A minibinder against a CinA family protein

The surface covered by the binder was the exposed edge of a beta strand, together with the helices and loops on either side, in a CinA family protein from Acidimicrobiia. All structures and changes in binding described here came from computation, not experiment.

Target sequence: MGDGAPGDDDLAAAAGRIGAALGERGGALGVAESLTGGMVASVLSRAEGSSDWFAGGVVAYRRSVKHDVLGVPPGPVVTERAAMAMAEGVASLLGVDIGVGLTGAGGPDPQDGAPPGTVWMAVHHDGVTRSVVHNFDDDNPSVVCRRSCAAALDLVEETLGSG

Starting binder, 66 residues: MKITVEDYENKKRGFKGYKIIVYDDNGEVLATVIFKPDGDPKDYIALGPSFPKYLDEIKEVFKKLQ

At the start, binder Tyr44, Ala46 and Gly48 formed backbone hydrogen bonds with target Val59, Gly57 and Ala55, respectively. At one end of this pairing, binder Lys42 and Asp43 met the target loop around Tyr61. At the other, binder Phe51 and Pro52 rested on the target helix bearing Ala41 and Ser45. All substitutions below were in the binder, and the starting design served as the first lead.

The interaction made by the p.Asn10Gly + p.Lys42Phe + p.Gly48Ser variant was predicted to be far weaker than that of the current lead. Binder Asn10 had grazed target Leu93, Lys42 had leaned on target Tyr61, and Gly48 had bonded to target Ala55. The variant could not be placed reliably on the target. Serine may have strained a turn suited to glycine, but no single substitution could be blamed.

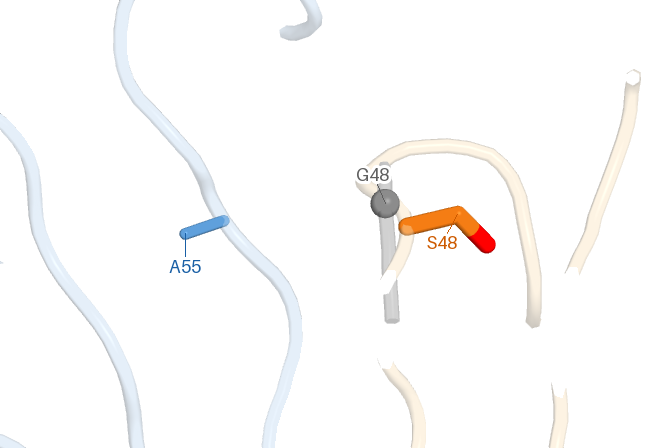
The p.Gly48Ser substitution near target Ala55, with the old side chain gray, the new one orange and target residues blue. Here and below, any dashes link polar atoms that lie close in one sampled model; the discussion ignores those that don't recur across predictions.

The p.Lys42Asn variant was predicted to lose affinity for the target. Asparagine still touched target Tyr61, so the contacts alone did not explain the loss. Lysine's longer chain or positive charge may have been useful in this setting.

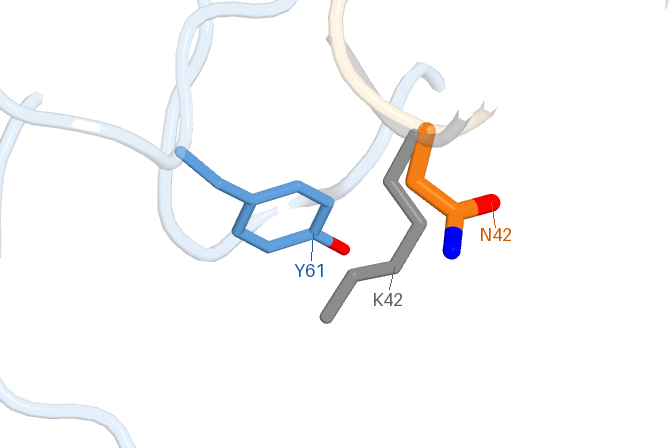
The p.Lys42Asn substitution beside target Tyr61.

With p.Lys42Asp introduced, predicted affinity fell sharply. Where lysine had lain against target Tyr61, aspartate left no dependable model of the complex. Since the similarly sized asparagine had cost less, negative charge was a plausible culprit, particularly near the binder's own Asp40 and Asp43.

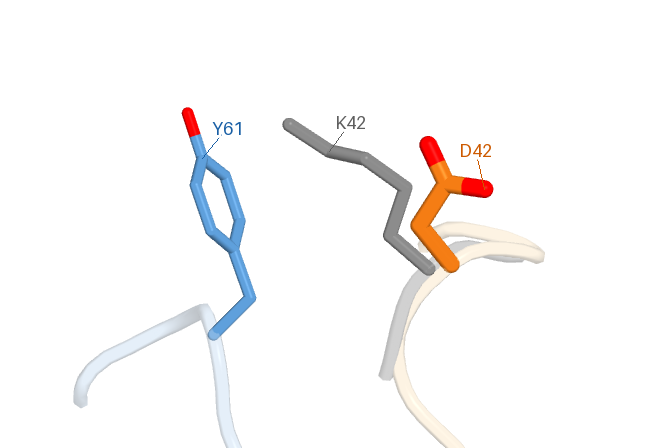
The p.Lys42Asp substitution beside target Tyr61.

Within the binder, p.Ile45Leu made little difference to predicted affinity. Isoleucine had contacted target Val58 and Val69, while leucine kept Val58 and traded Val69 for Leu93. This hydrophobic patch apparently accepted either shape, and the current lead retained isoleucine.

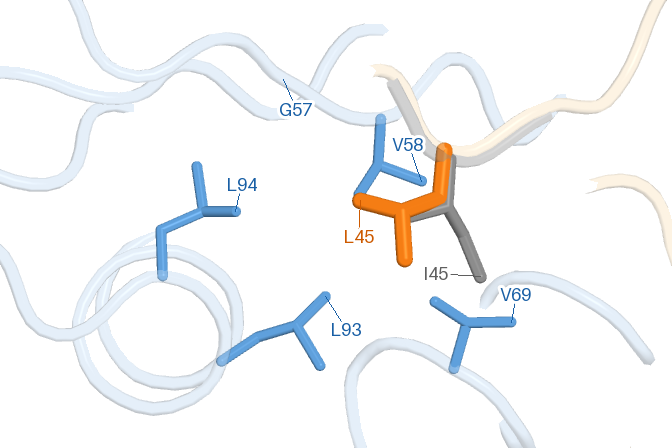
The p.Ile45Leu substitution among target Val58, Val69 and Leu93.

The modelled interaction of the p.Asp43Gln variant lost much of the current lead's strength. Aspartate had hydrogen-bonded to the backbone of target Tyr61 and Arg62, nestling against both and against Val65. With glutamine, the binder's position became uncertain. A short carboxylate is well suited to accepting bonds from backbone NH groups, and a longer, neutral amide probably could not reproduce that fit.

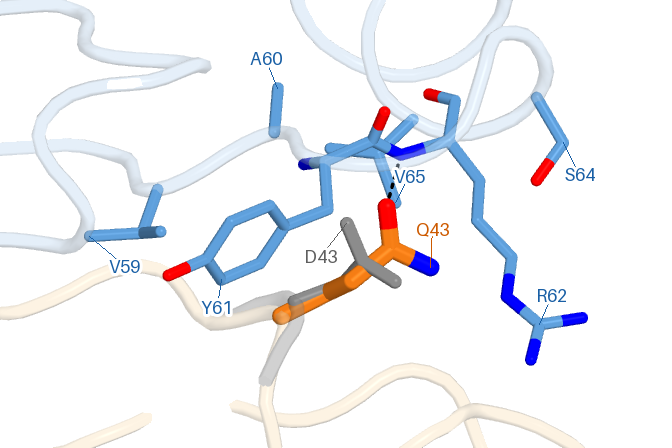
The p.Asp43Gln substitution near target Tyr61, Arg62 and Val65.

The p.Asn10Gln variant was expected to bind less tightly. Glutamine made fuller contact with target Leu93, which asparagine had only brushed. More contact was not an advantage here, perhaps because it brought a polar amide against a hydrophobic side chain.

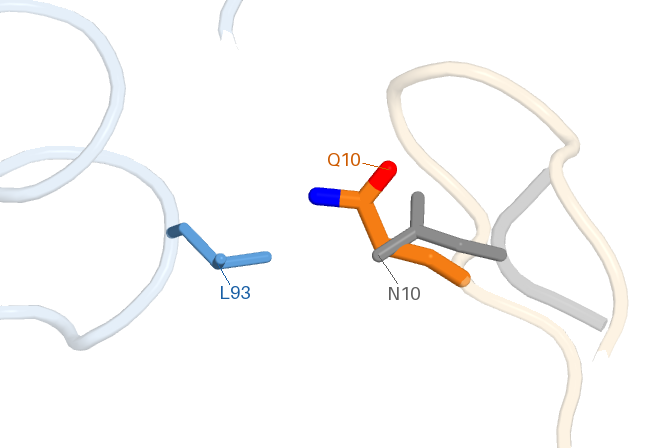
The p.Asn10Gln substitution beside target Leu93.

With p.Asp40Glu introduced, computed affinity rose. Aspartate had made no lasting contact with the target, whereas glutamate just reached target Arg62. The extra methylene may have brought the negative charge closer to the arginine, although no salt bridge was seen. This design became the current lead.

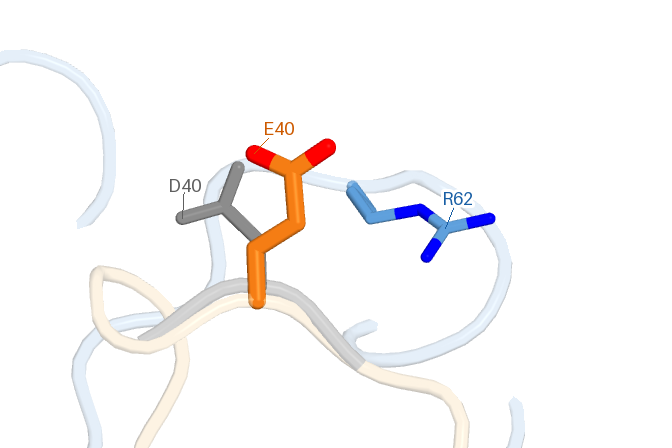
The p.Asp40Glu substitution near target Arg62.

The p.Ala46Val change greatly decreased the binder's predicted affinity. Valine preserved alanine's backbone bond to target Gly57 and added side-chain contact with target Gly56 and Gly57. No lost contact accounted for the drop, though a branched side chain may have been hard to accommodate in this particular design.

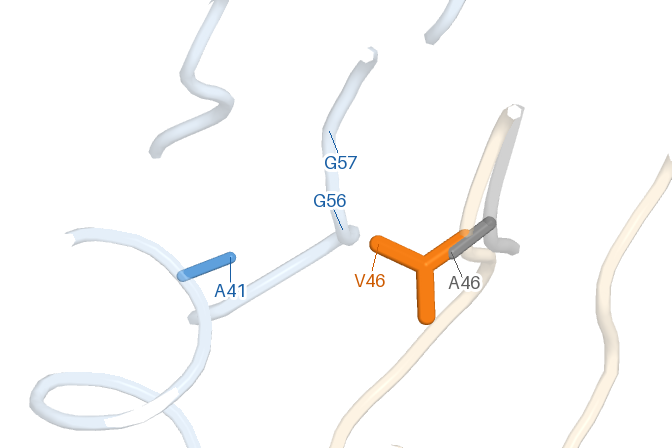
The p.Ala46Val substitution beside target Ala41, Gly56 and Gly57.

The p.Asn10Gln + p.Asp43Tyr + p.Phe51Leu variant made a much weaker predicted interaction than the current lead. Binder Asn10 had skimmed target Leu93, Asp43 had gripped the target's Tyr61 loop, and Phe51 had rested on target Ala41. No trustworthy arrangement emerged for the variant. Earlier designs made both Gln10 and the loss of Asp43 suspect, while leucine's share remained unknown.

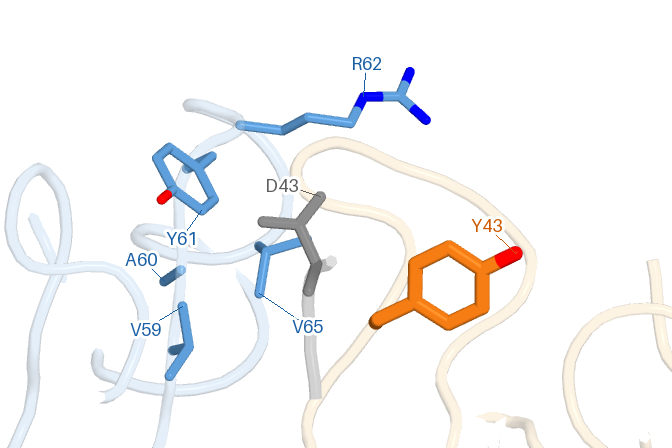
The p.Asp43Tyr substitution near target Tyr61, Arg62 and Val65, with the variant laid onto the earlier design's pose.

The p.Phe51Trp variant was predicted to lose a great deal of affinity. Tryptophan still met target Ala41, but elsewhere binder Phe15 lost contact with target Asp68. The larger ring may have nudged the binder out of position, with effects well away from the substitution.

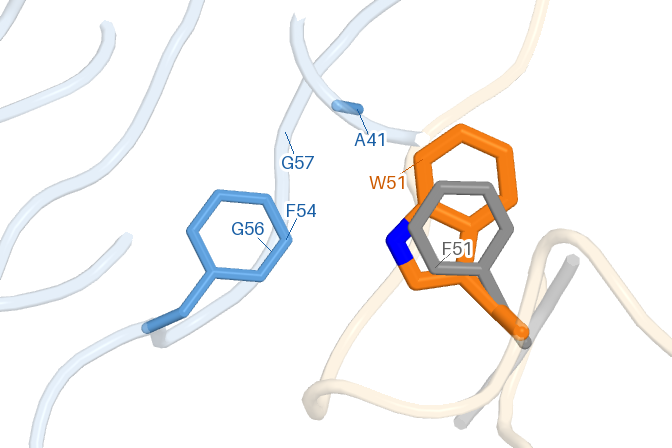
The p.Phe51Trp substitution near target Ala41, Phe54 and Gly56.

With p.Ser50Gly introduced, modelled affinity increased. Neither serine nor glycine at this binder position touched the target consistently, so contacts offered no explanation. Glycine may have eased the backbone geometry at the start of the binder's helix, between Pro49 and Phe51. It joined Glu40 in the current lead.

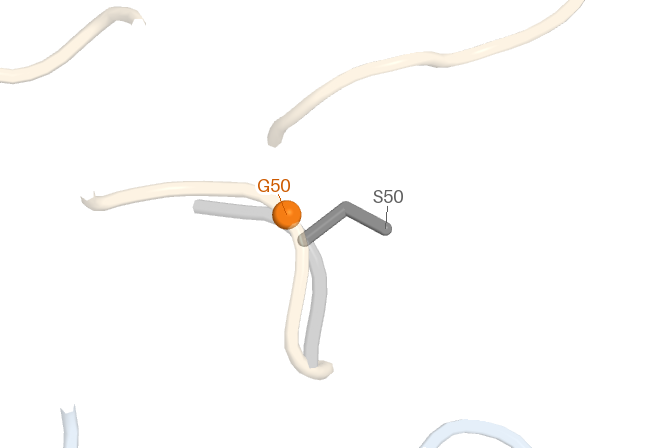
The p.Ser50Gly substitution, with no target residue close enough to be drawn.

Together, p.Arg13Tyr + p.Lys42Gly + p.Asp43Ala steeply reduced predicted affinity. Binder Arg13 had hydrogen-bonded to the backbone of target His67 and Val69, while Lys42 and Asp43 had engaged the target's Tyr61 loop. The variant had no convincing placement. Removing polar anchors at separate sites was a likely cause, though their contributions could not be separated.

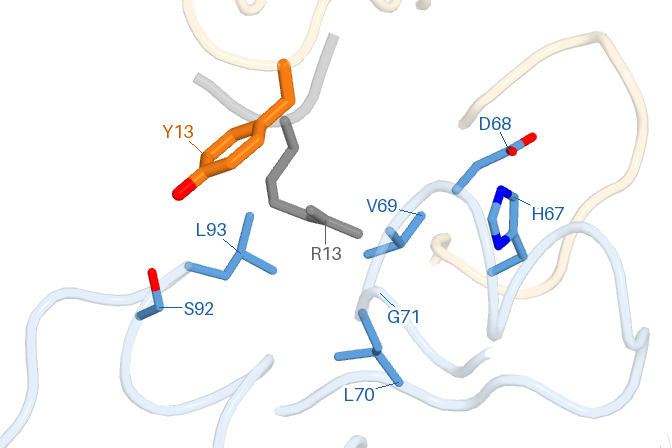
The p.Arg13Tyr substitution near target His67, Val69 and Leu70, with the variant laid onto the earlier design's pose.

The predicted interaction of the p.Lys36Ser + p.Tyr44Leu + p.Pro49Ala variant fell far short of the current lead's. Binder Lys36 had touched target Val65 and formed a salt bridge with target Asp68. Binder Tyr44 had paired with and lain over target Val59, and binder Pro49 had sat against target Ser45, Ser50 and Ser51. How the variant would sit was unresolved. All the replacements were smaller, so lost surface coverage may have contributed, as might losing proline's rigidity.

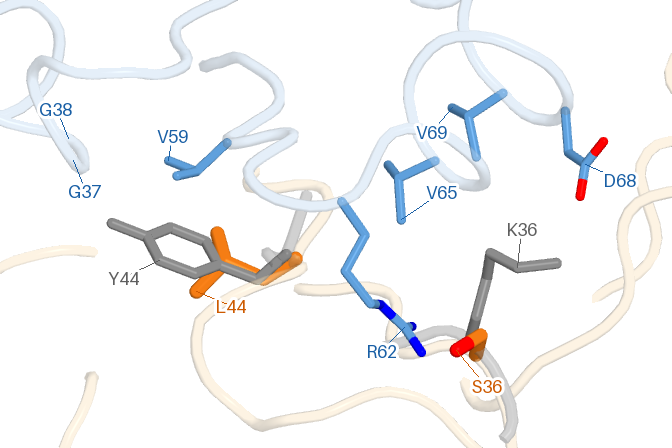
The p.Tyr44Leu and p.Lys36Ser substitutions near target Val59, Val65 and Asp68.

The p.Lys36Leu + p.Pro37Lys + p.Lys42Asn variant was predicted to gain affinity. Binder Leu36 gave up the salt bridge to target Asp68 and settled against target Val65 and Val69. Binder position 37 stayed clear of the target, and Asn42 kept the contact with target Tyr61. Elsewhere, binder Arg13 exchanged its backbone partner, target His67, for Gly89 and came against Leu70, while binder Phe15 left target Leu93.

Leucine on a pair of valines made chemical sense, and Lys37 may have replaced some of the lost positive charge, but neither was tested alone. Asn42, unfavorable by itself earlier, was either offset by its companions or better suited to the new setting. All three were carried into the current lead.

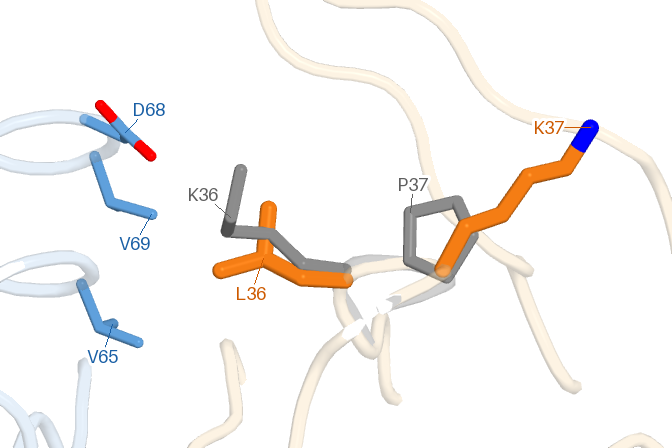
The p.Lys36Leu and p.Pro37Lys substitutions, shown with target Val65, Asp68 and Val69.

With p.Ala46Val introduced into this lead, predicted affinity held about steady. Valine again kept the backbone bond to target Gly57 and touched target Gly56 and Gly57. This time binder Phe51 also reached target Ser45, and binder Pro52 reached target Arg46. The intervening substitutions may have let the binder adjust to a side chain that had been costly before. Alanine was retained.

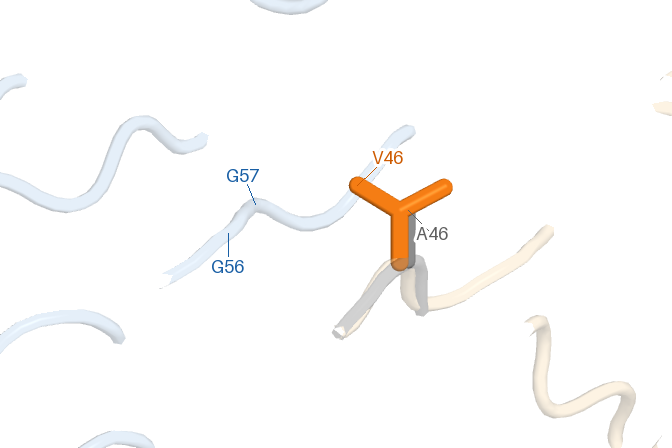
The p.Ala46Val substitution beside target Gly56 and Gly57.

The p.Ile45Val + p.Leu47Glu + p.Pro49Lys change lowered predicted affinity by a wide margin. Binder Val45 kept target Val58 and Leu93 but no longer reached Val69. Binder Glu47 put a charge near target Ala55 and Leu94, which leucine had lightly touched. Binder Lys49 only grazed target Ser45, losing proline's backbone bond to it and the contacts with target Ser50 and Ser51. Although binder Phe51 gained contact with target Ser45, Pro52 lost it, and binder Gly48 lost its bond to target Ala55. This end of the interface seemed to have loosened, with no one substitution shown to be responsible.

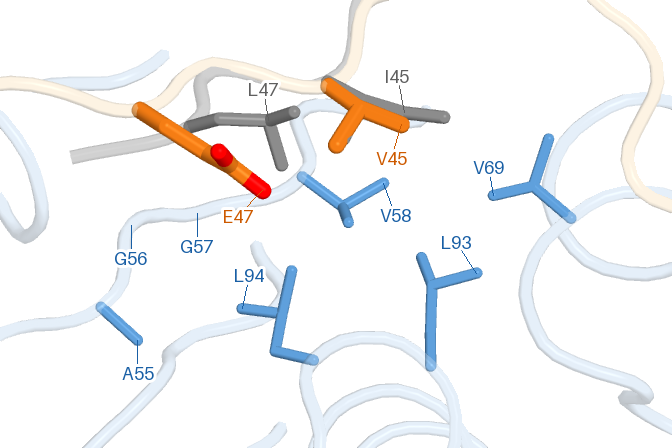
The p.Ile45Val and p.Leu47Glu substitutions near target Ala55, Val58, Val69 and Leu94.

The best design overall carried p.Lys36Leu + p.Pro37Lys + p.Asp40Glu + p.Lys42Asn + p.Ser50Gly. It was predicted to bind far better than the starting design, with a confidently modelled interface.

Final binder: MKITVEDYENKKRGFKGYKIIVYDDNGEVLATVIFLKDGEPNDYIALGPGFPKYLDEIKEVFKKLQ

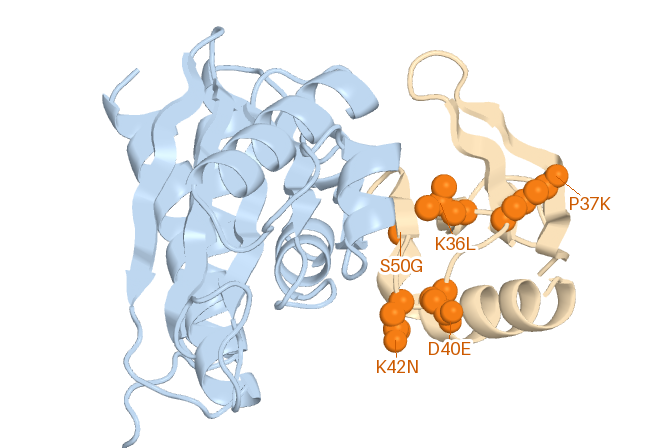
The whole final complex, with the target pale blue, the binder pale orange and side chains that differ from the start as orange spheres.

The predictions favored a binder that paired Tyr44, Ala46 and Gly48 with the target's exposed strand and set the short carboxylate of Asp43 against the backbone of target Tyr61 and Arg62. Nearby, they preferred glutamate to aspartate at binder position 40. The target's hydrophobic patch of Val58, Val65, Val69 and Leu93 was covered by isoleucine at binder position 45, where leucine had also served, along with Leu36 and Phe15, while Arg13 bonded to target backbone at its rim. The salt bridge to target Asp68 was dispensable in the best design. At the other end, binder Pro49, Phe51 and Pro52 fitted against the target, with glycine preferred to serine at binder position 50.

The predictions argued against replacing binder Asp43, and against aspartate at position 42, glutamine at 10 and tryptophan at 51. Alanine was the safer choice at 46, and the cost of Val46, like that of Asn42, was best judged within each design. Changes to binder Tyr44, Leu47, Gly48 and Pro49 fared badly only in combinations, which made keeping those residues prudent without proving any of them essential.